Editing a minibinder against an AAA-type ATPase

The target is an ATPase AAA-type core domain-containing protein from the Terrabacteria group.

Target sequence: MNMTDIEKELATRIRNVCNVQARYRILWIVGEPRCGKSFLCKSLCKNNGWKYINYTLGQGFLDCVVGQEEIYRPNNFLDDLYRWCNKTTADFIVFDEIEPLLSLWTWDIQEEFFKLVGRAPGLTTGVVITTRTRTAQQLNKIFLEMDQNHIYEIKQGVTSWFK

Starting binder: SRRRRRRRRRRRRQRRRAERLLREVRRLVEALERSGRNPARAAKLRDGLENQLNAFDWLWDHEDMEDDEVYDKLFDFGMRKLSGVLDAALRPN

Every structure and binding outcome here is computed rather than measured.

1. What do p.Asp47Glu, p.Asn51His, p.Lys73Tyr and p.Phe77Tyr together do to binding? Result: They greatly impair predicted binding. Binder residue 51 trades hydrogen bonds to the target's Gln110 and Trp105 backbone for one to its Ser103 backbone. Binder Tyr73 bonds to target Glu69, but binder Arg80 loses its salt bridge to target Glu70. No edit can be blamed alone, and the starting design stays.

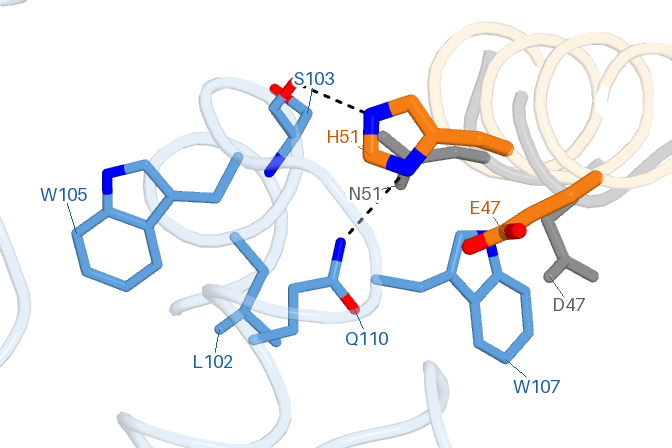
Edits p.Asn51His and p.Asp47Glu, with old side chains gray, new ones orange, and target residues including Ser103, Trp105, Trp107 and Gln110 blue. These views use one predicted model apiece and draw its polar contacts as dashes; the discussion ignores those that don't recur across predictions.

2. Before p.Asn51Arg goes on the order sheet, does it hurt binding? Result: Yes, predicted binding suffers badly. Arginine rests against target Trp105 and Thr106 without asparagine's hydrogen bonds to Gln110 and the Trp105 backbone. The site probably suits a short amide.

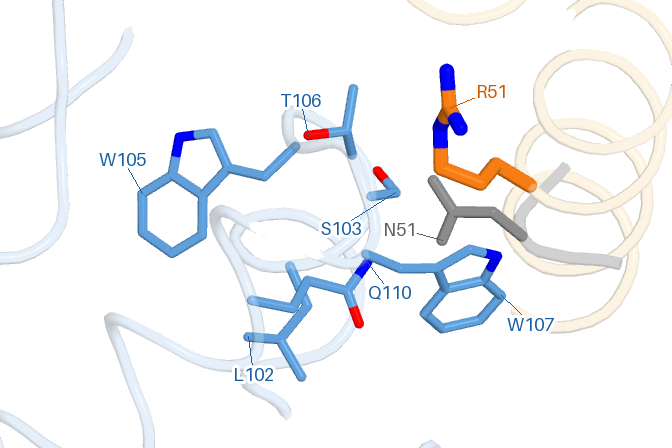
Edit p.Asn51Arg beside target Trp105, Thr106, Trp107 and Gln110.

3. Plainly, do p.Asp47Glu, p.Ala55Phe, p.Phe77Trp and p.Leu90Arg help or harm? Result: They help predicted binding, and all are carried forward. On the binder's second helix, Glu47 bonds to the target's Trp107 backbone and Phe55 meets target Pro100. On its third, Trp77 covers target Phe61, Val66 and Leu104 and hydrogen-bonds to Glu69, which phenylalanine's ring cannot do. Binder Arg90 makes no lasting contact. Fuller packing may contribute, but credit cannot be divided.

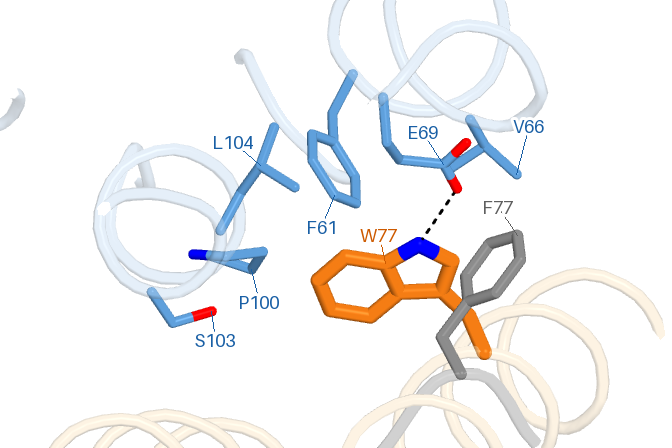
Edit p.Phe77Trp near target Phe61, Val66, Glu69 and Leu104, with the old binder overlaid on the new pose.

4. What does p.Glu47Leu do to the strength of the complex? Result: It is predicted to weaken it greatly. Leucine still touches target Thr106, but its side chain cannot bond to the Trp107 backbone. Binder Glu50 and Asn51 also lose contacts with that tryptophan, suggesting that glutamate, which is retained, anchors this patch.

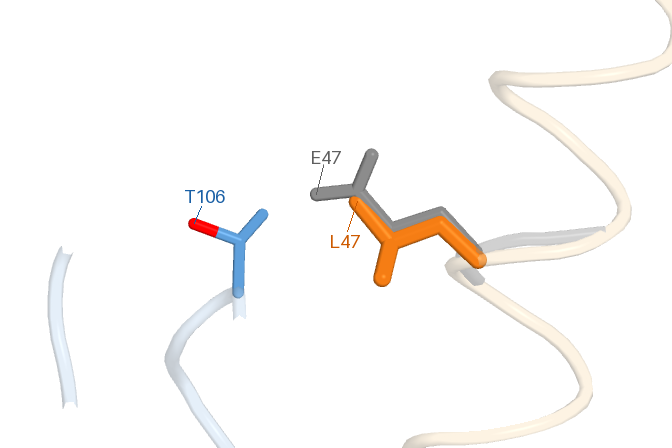
Edit p.Glu47Leu beside target Thr106, with the old binder overlaid on the new pose.

5. Do p.Glu47Thr, p.Met65Tyr, p.Leu74Met and p.Lys81Gln improve or worsen binding? Result: They worsen predicted binding sharply. Binder Tyr65 adds a bond to the target's Leu57 backbone, and binder Met74 reaches target Pro100. However, binder Thr47 lacks the bond to target Trp107, and binder Asn51 loses its bonds to target Trp107 and Gln110. These losses may outweigh the gains.

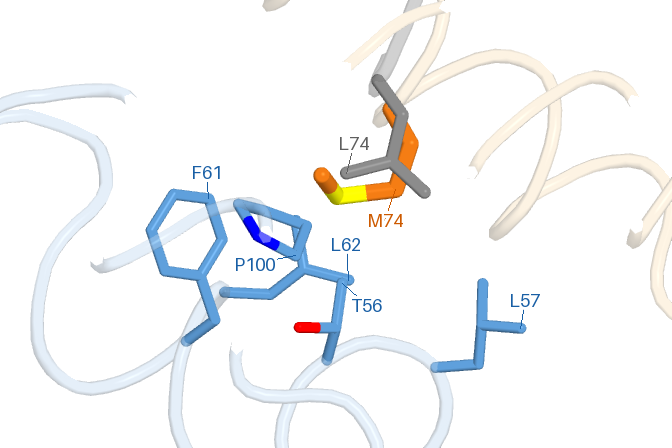
Edit p.Leu74Met among target Thr56, Phe61, Leu62 and Pro100.

6. Can the p.Lys81Met variant out-bind the best design so far? Result: Yes, it is predicted to, and the edit is kept. Lysine only grazes target Leu104, whereas methionine lies against target Glu69, and binder Arg80 gains a salt bridge to that glutamate. An uncharged neighbor may help the arginine settle there.

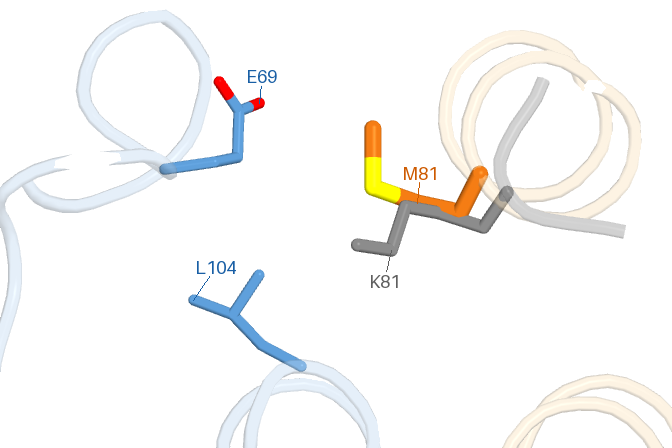
Edit p.Lys81Met near target Glu69 and Leu104.

7. How do p.Glu47Trp, p.Asn51Gln, p.Asp61His and p.Leu74Gln affect binding? Result: They severely impair predicted binding. The variant cannot be placed reliably on the target, so its contacts are unknown. The replaced residues supply hydrogen bonds around target Trp107, a salt bridge to Arg132 and packing against Phe61 and Leu62, any of which could matter.

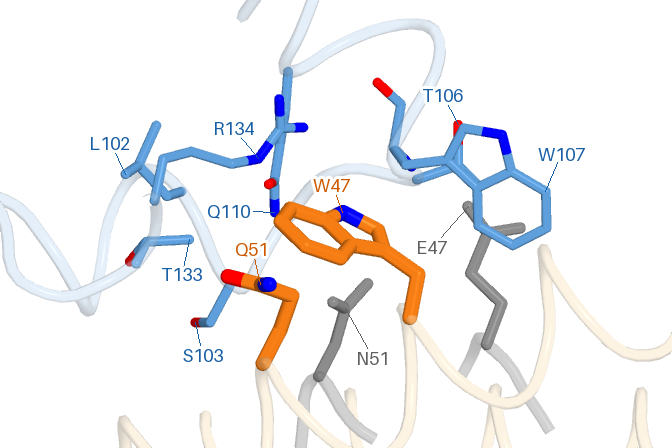
Edits p.Asn51Gln and p.Glu47Trp with target Ser103, Thr106, Trp107 and Gln110.

8. Before p.Phe55Leu is ordered, does it hurt binding? Result: Yes, modelled binding suffers greatly. Leucine still meets target Pro100 and adds Ser103, but binder Asn51 loses touch with Ser103, and binder Leu74 exchanges target Thr56 and Leu62 for Pro100. The aromatic ring seems to hold its neighbors in place.

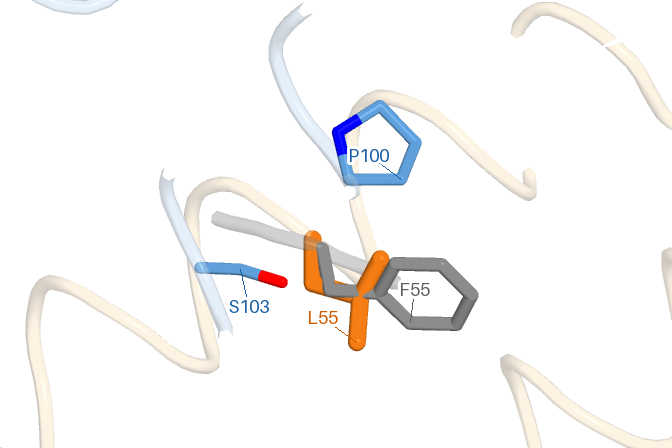
Edit p.Phe55Leu beside target Pro100 and Ser103.

9. Put simply, does p.Val70Trp help or harm? Result: It harms predicted binding. This third-helix position keeps contact with target Leu62 and gains Leu57, while binder Met81 leaves target Glu69. The large ring may crowd the site despite touching more of it.

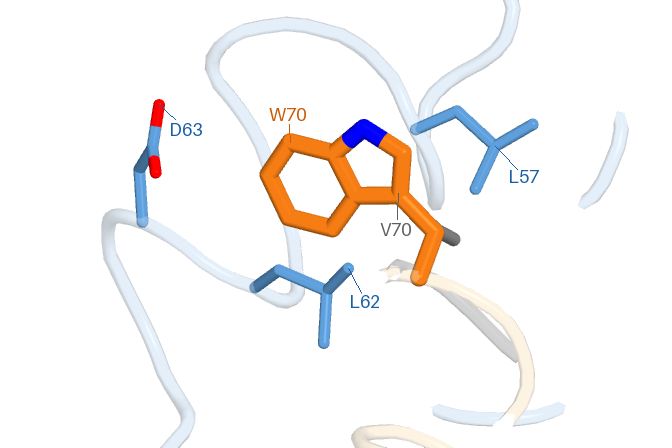
Edit p.Val70Trp near target Leu57, Leu62 and Asp63.

10. What does p.Arg80Met do to the strength of the complex? Result: It greatly weakens the modelled complex. Methionine cannot form arginine's salt bridge with target Glu69. Binder Met81 also parts from Glu69, and binder Trp77 from target Leu104, so the charge pair probably steadies the third helix.

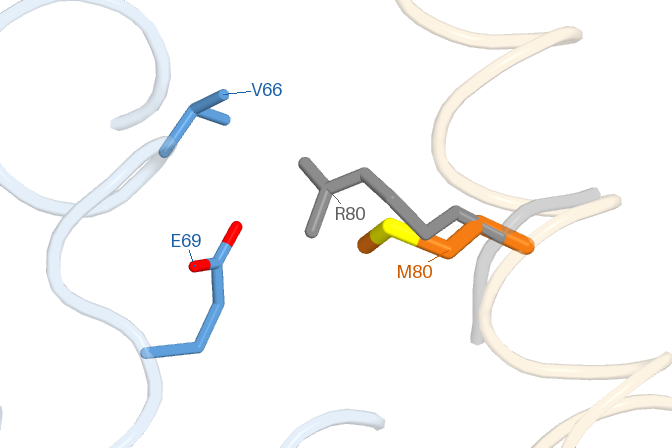
Edit p.Arg80Met near target Val66 and Glu69.

11. Does p.Glu47Arg improve or worsen binding? Result: It makes predicted binding much worse. Arginine still leans on target Trp107 but loses the bond to its backbone, and binder Asn51 lets go of target Gln110. Contact alone appears insufficient without a hydrogen-bond acceptor.

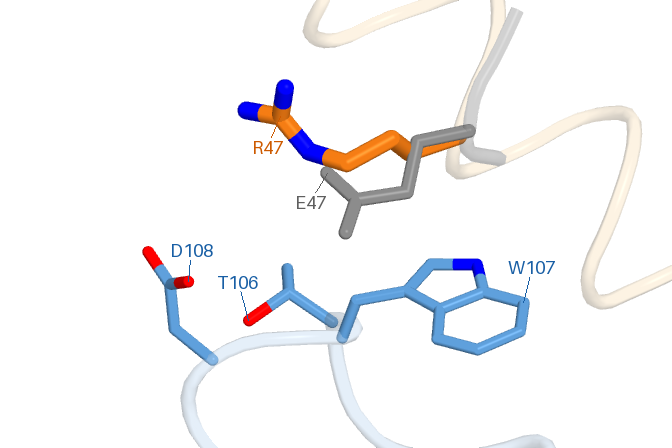
Edit p.Glu47Arg beside target Thr106, Trp107 and Asp108.

12. Can the p.Met65Arg variant out-bind the best design so far? Result: No, they roughly tie in predicted binding, and methionine stays. Both side chains reach from the binder's loop to target Leu57, which binder Trp58 and His62 now also touch. Arginine's long hydrocarbon stem plausibly stands in for methionine.

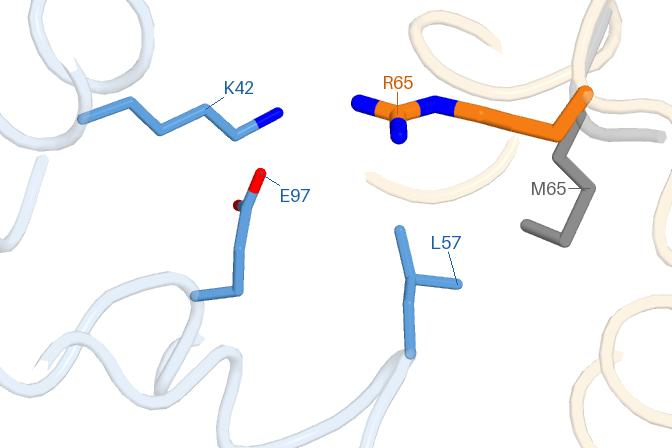
Edit p.Met65Arg with target Lys42, Leu57 and Glu97.

13. What do p.Glu47Ser, p.Asp57Tyr, p.His62Trp and p.Trp77Tyr do to binding? Result: They impair predicted binding heavily. Each removes a polar link to the target: respectively, the Trp107 backbone bond, the Arg132 salt bridge, and the hydrogen bonds to Glu97 and Glu69. Binder Trp62 gains contact with target Leu57, apparently too little compensation, though individual effects cannot be separated.

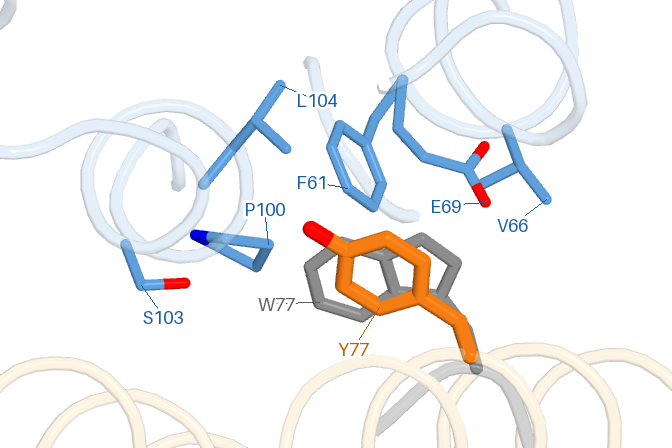
Edit p.Trp77Tyr among target Phe61, Val66, Glu69 and Leu104.

14. Before p.Val70Ala goes on the order sheet, does it hurt binding? Result: No, it helps predicted binding and is carried forward. Valine presses on target Leu62, whereas alanine only brushes Leu57 and Leu62, and binder Met81 loses contact with target Glu69. These contacts do not explain the gain, although the tryptophan variant also suggests that less bulk suits this position.

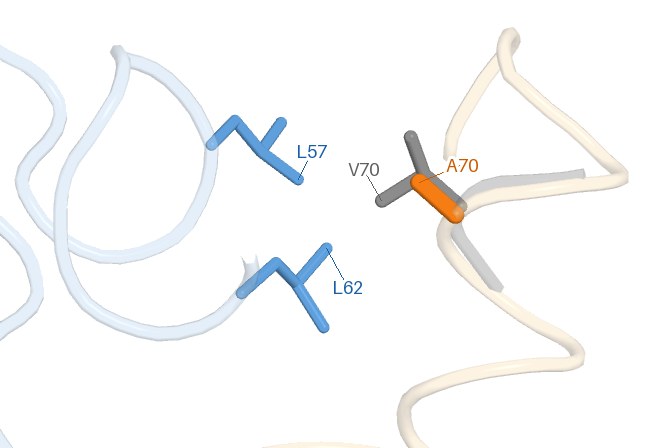
Edit p.Val70Ala beside target Leu57 and Leu62.

15. Plainly, does p.Trp58Tyr help or harm? Result: It harms predicted binding. Tyrosine remains against target Thr56, Glu97, Glu99 and Pro100, but its hydrogen bond goes to Thr56 instead of Glu97, and contact with Arg132 disappears. Tryptophan's larger ring system probably spans this surface better.

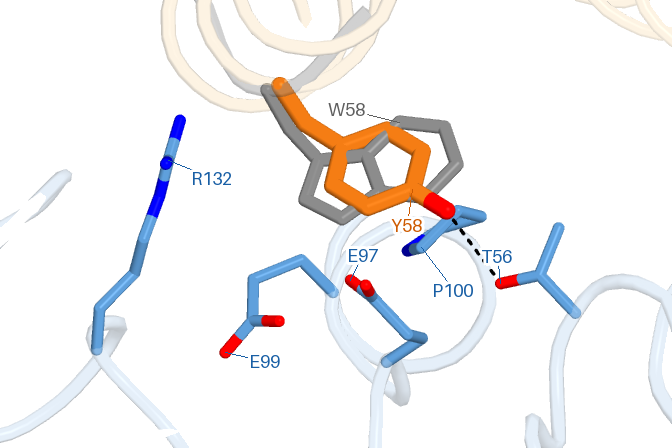
Edit p.Trp58Tyr among target Thr56, Glu97, Glu99, Pro100 and Arg132.

16. What does p.Asp57Glu do to the strength of the complex? Result: Nothing notable is predicted, and aspartate stays. The salt bridge to target Arg132 gives way to a hydrogen bond from the binder's backbone. That bridge may be dispensable because binder Asp61 also pairs with Arg132.

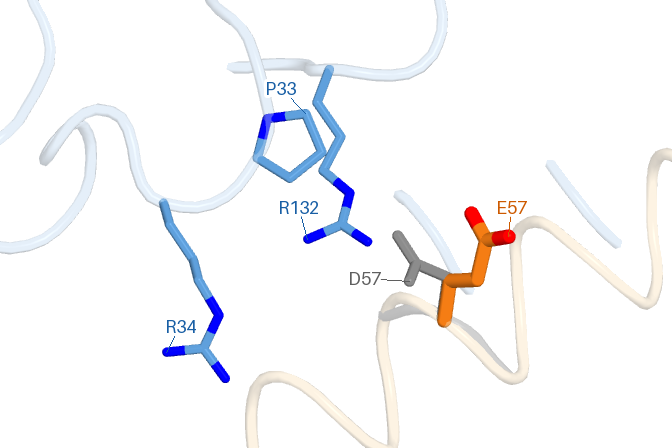
Edit p.Asp57Glu near target Pro33, Arg34 and Arg132.

17. Do p.Glu50Thr, p.Asn51Gln, p.Asp61Asn and p.Lys73Arg improve or worsen binding? Result: They worsen predicted binding. Binder positions 47, 50 and 51 all lose their hold on target Trp107, and the uncharged binder Asn61 cannot form salt bridges with target Arg34 and Arg132. New bonds from binder Gln51 and Arg73 to the target backbone at Leu104 and Leu62 apparently do not compensate. No single edit is isolated as the cause.

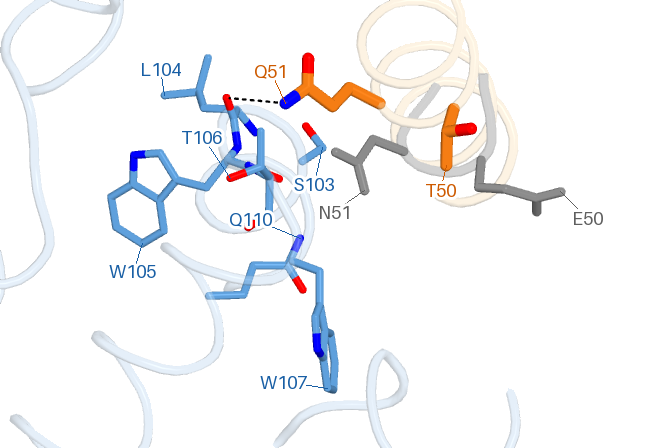
Edits p.Asn51Gln and p.Glu50Thr with target Leu104, Trp105, Trp107 and Gln110.

The best design overall is variant 14, which carries p.Asp47Glu, p.Ala55Phe, p.Val70Ala, p.Phe77Trp, p.Lys81Met and p.Leu90Arg. It is predicted to bind far better than the start, with a confidently modelled interface.

Final binder: SRRRRRRRRRRRRQRRRAERLLREVRRLVEALERSGRNPARAAKLREGLENQLNFFDWLWDHEDMEDDEAYDKLFDWGMRMLSGVLDAARRPN

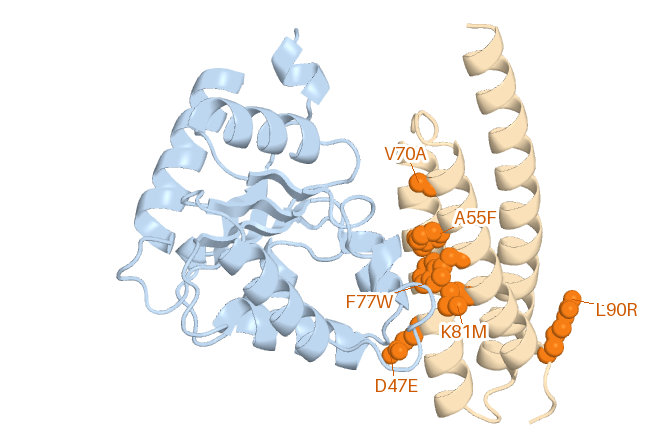
The final complex, with the target pale blue, the binder pale orange, and side chains that differ from the start as orange spheres.

On the binder's second helix, the predictions favor Glu47 and the short amide of Asn51, which hydrogen-bond around target Trp107. They also favor the aromatic Phe55 and Trp58 against target Pro100, with the tryptophan and binder His62 bonding to target Glu97. Acids at binder positions 57 and 61 meet the target's basic Arg34 and Arg132 patch. Either acid serves at 57, while position 61 is never tested alone.

On the third helix, the predictions favor a small residue at 70, arginine at 80 to pair with target Glu69, and methionine over lysine at 81. Binder Leu74 and Trp77 cover the target's nonpolar Phe61, Leu62, Val66 and Leu104, though neither position is varied alone. Binder loop position 65 accepts methionine or arginine. The changes to avoid, by these predictions, are leucine or arginine at 47, arginine at 51, smaller side chains at 55 or 58, bulk at 70, and loss of the charge at 80.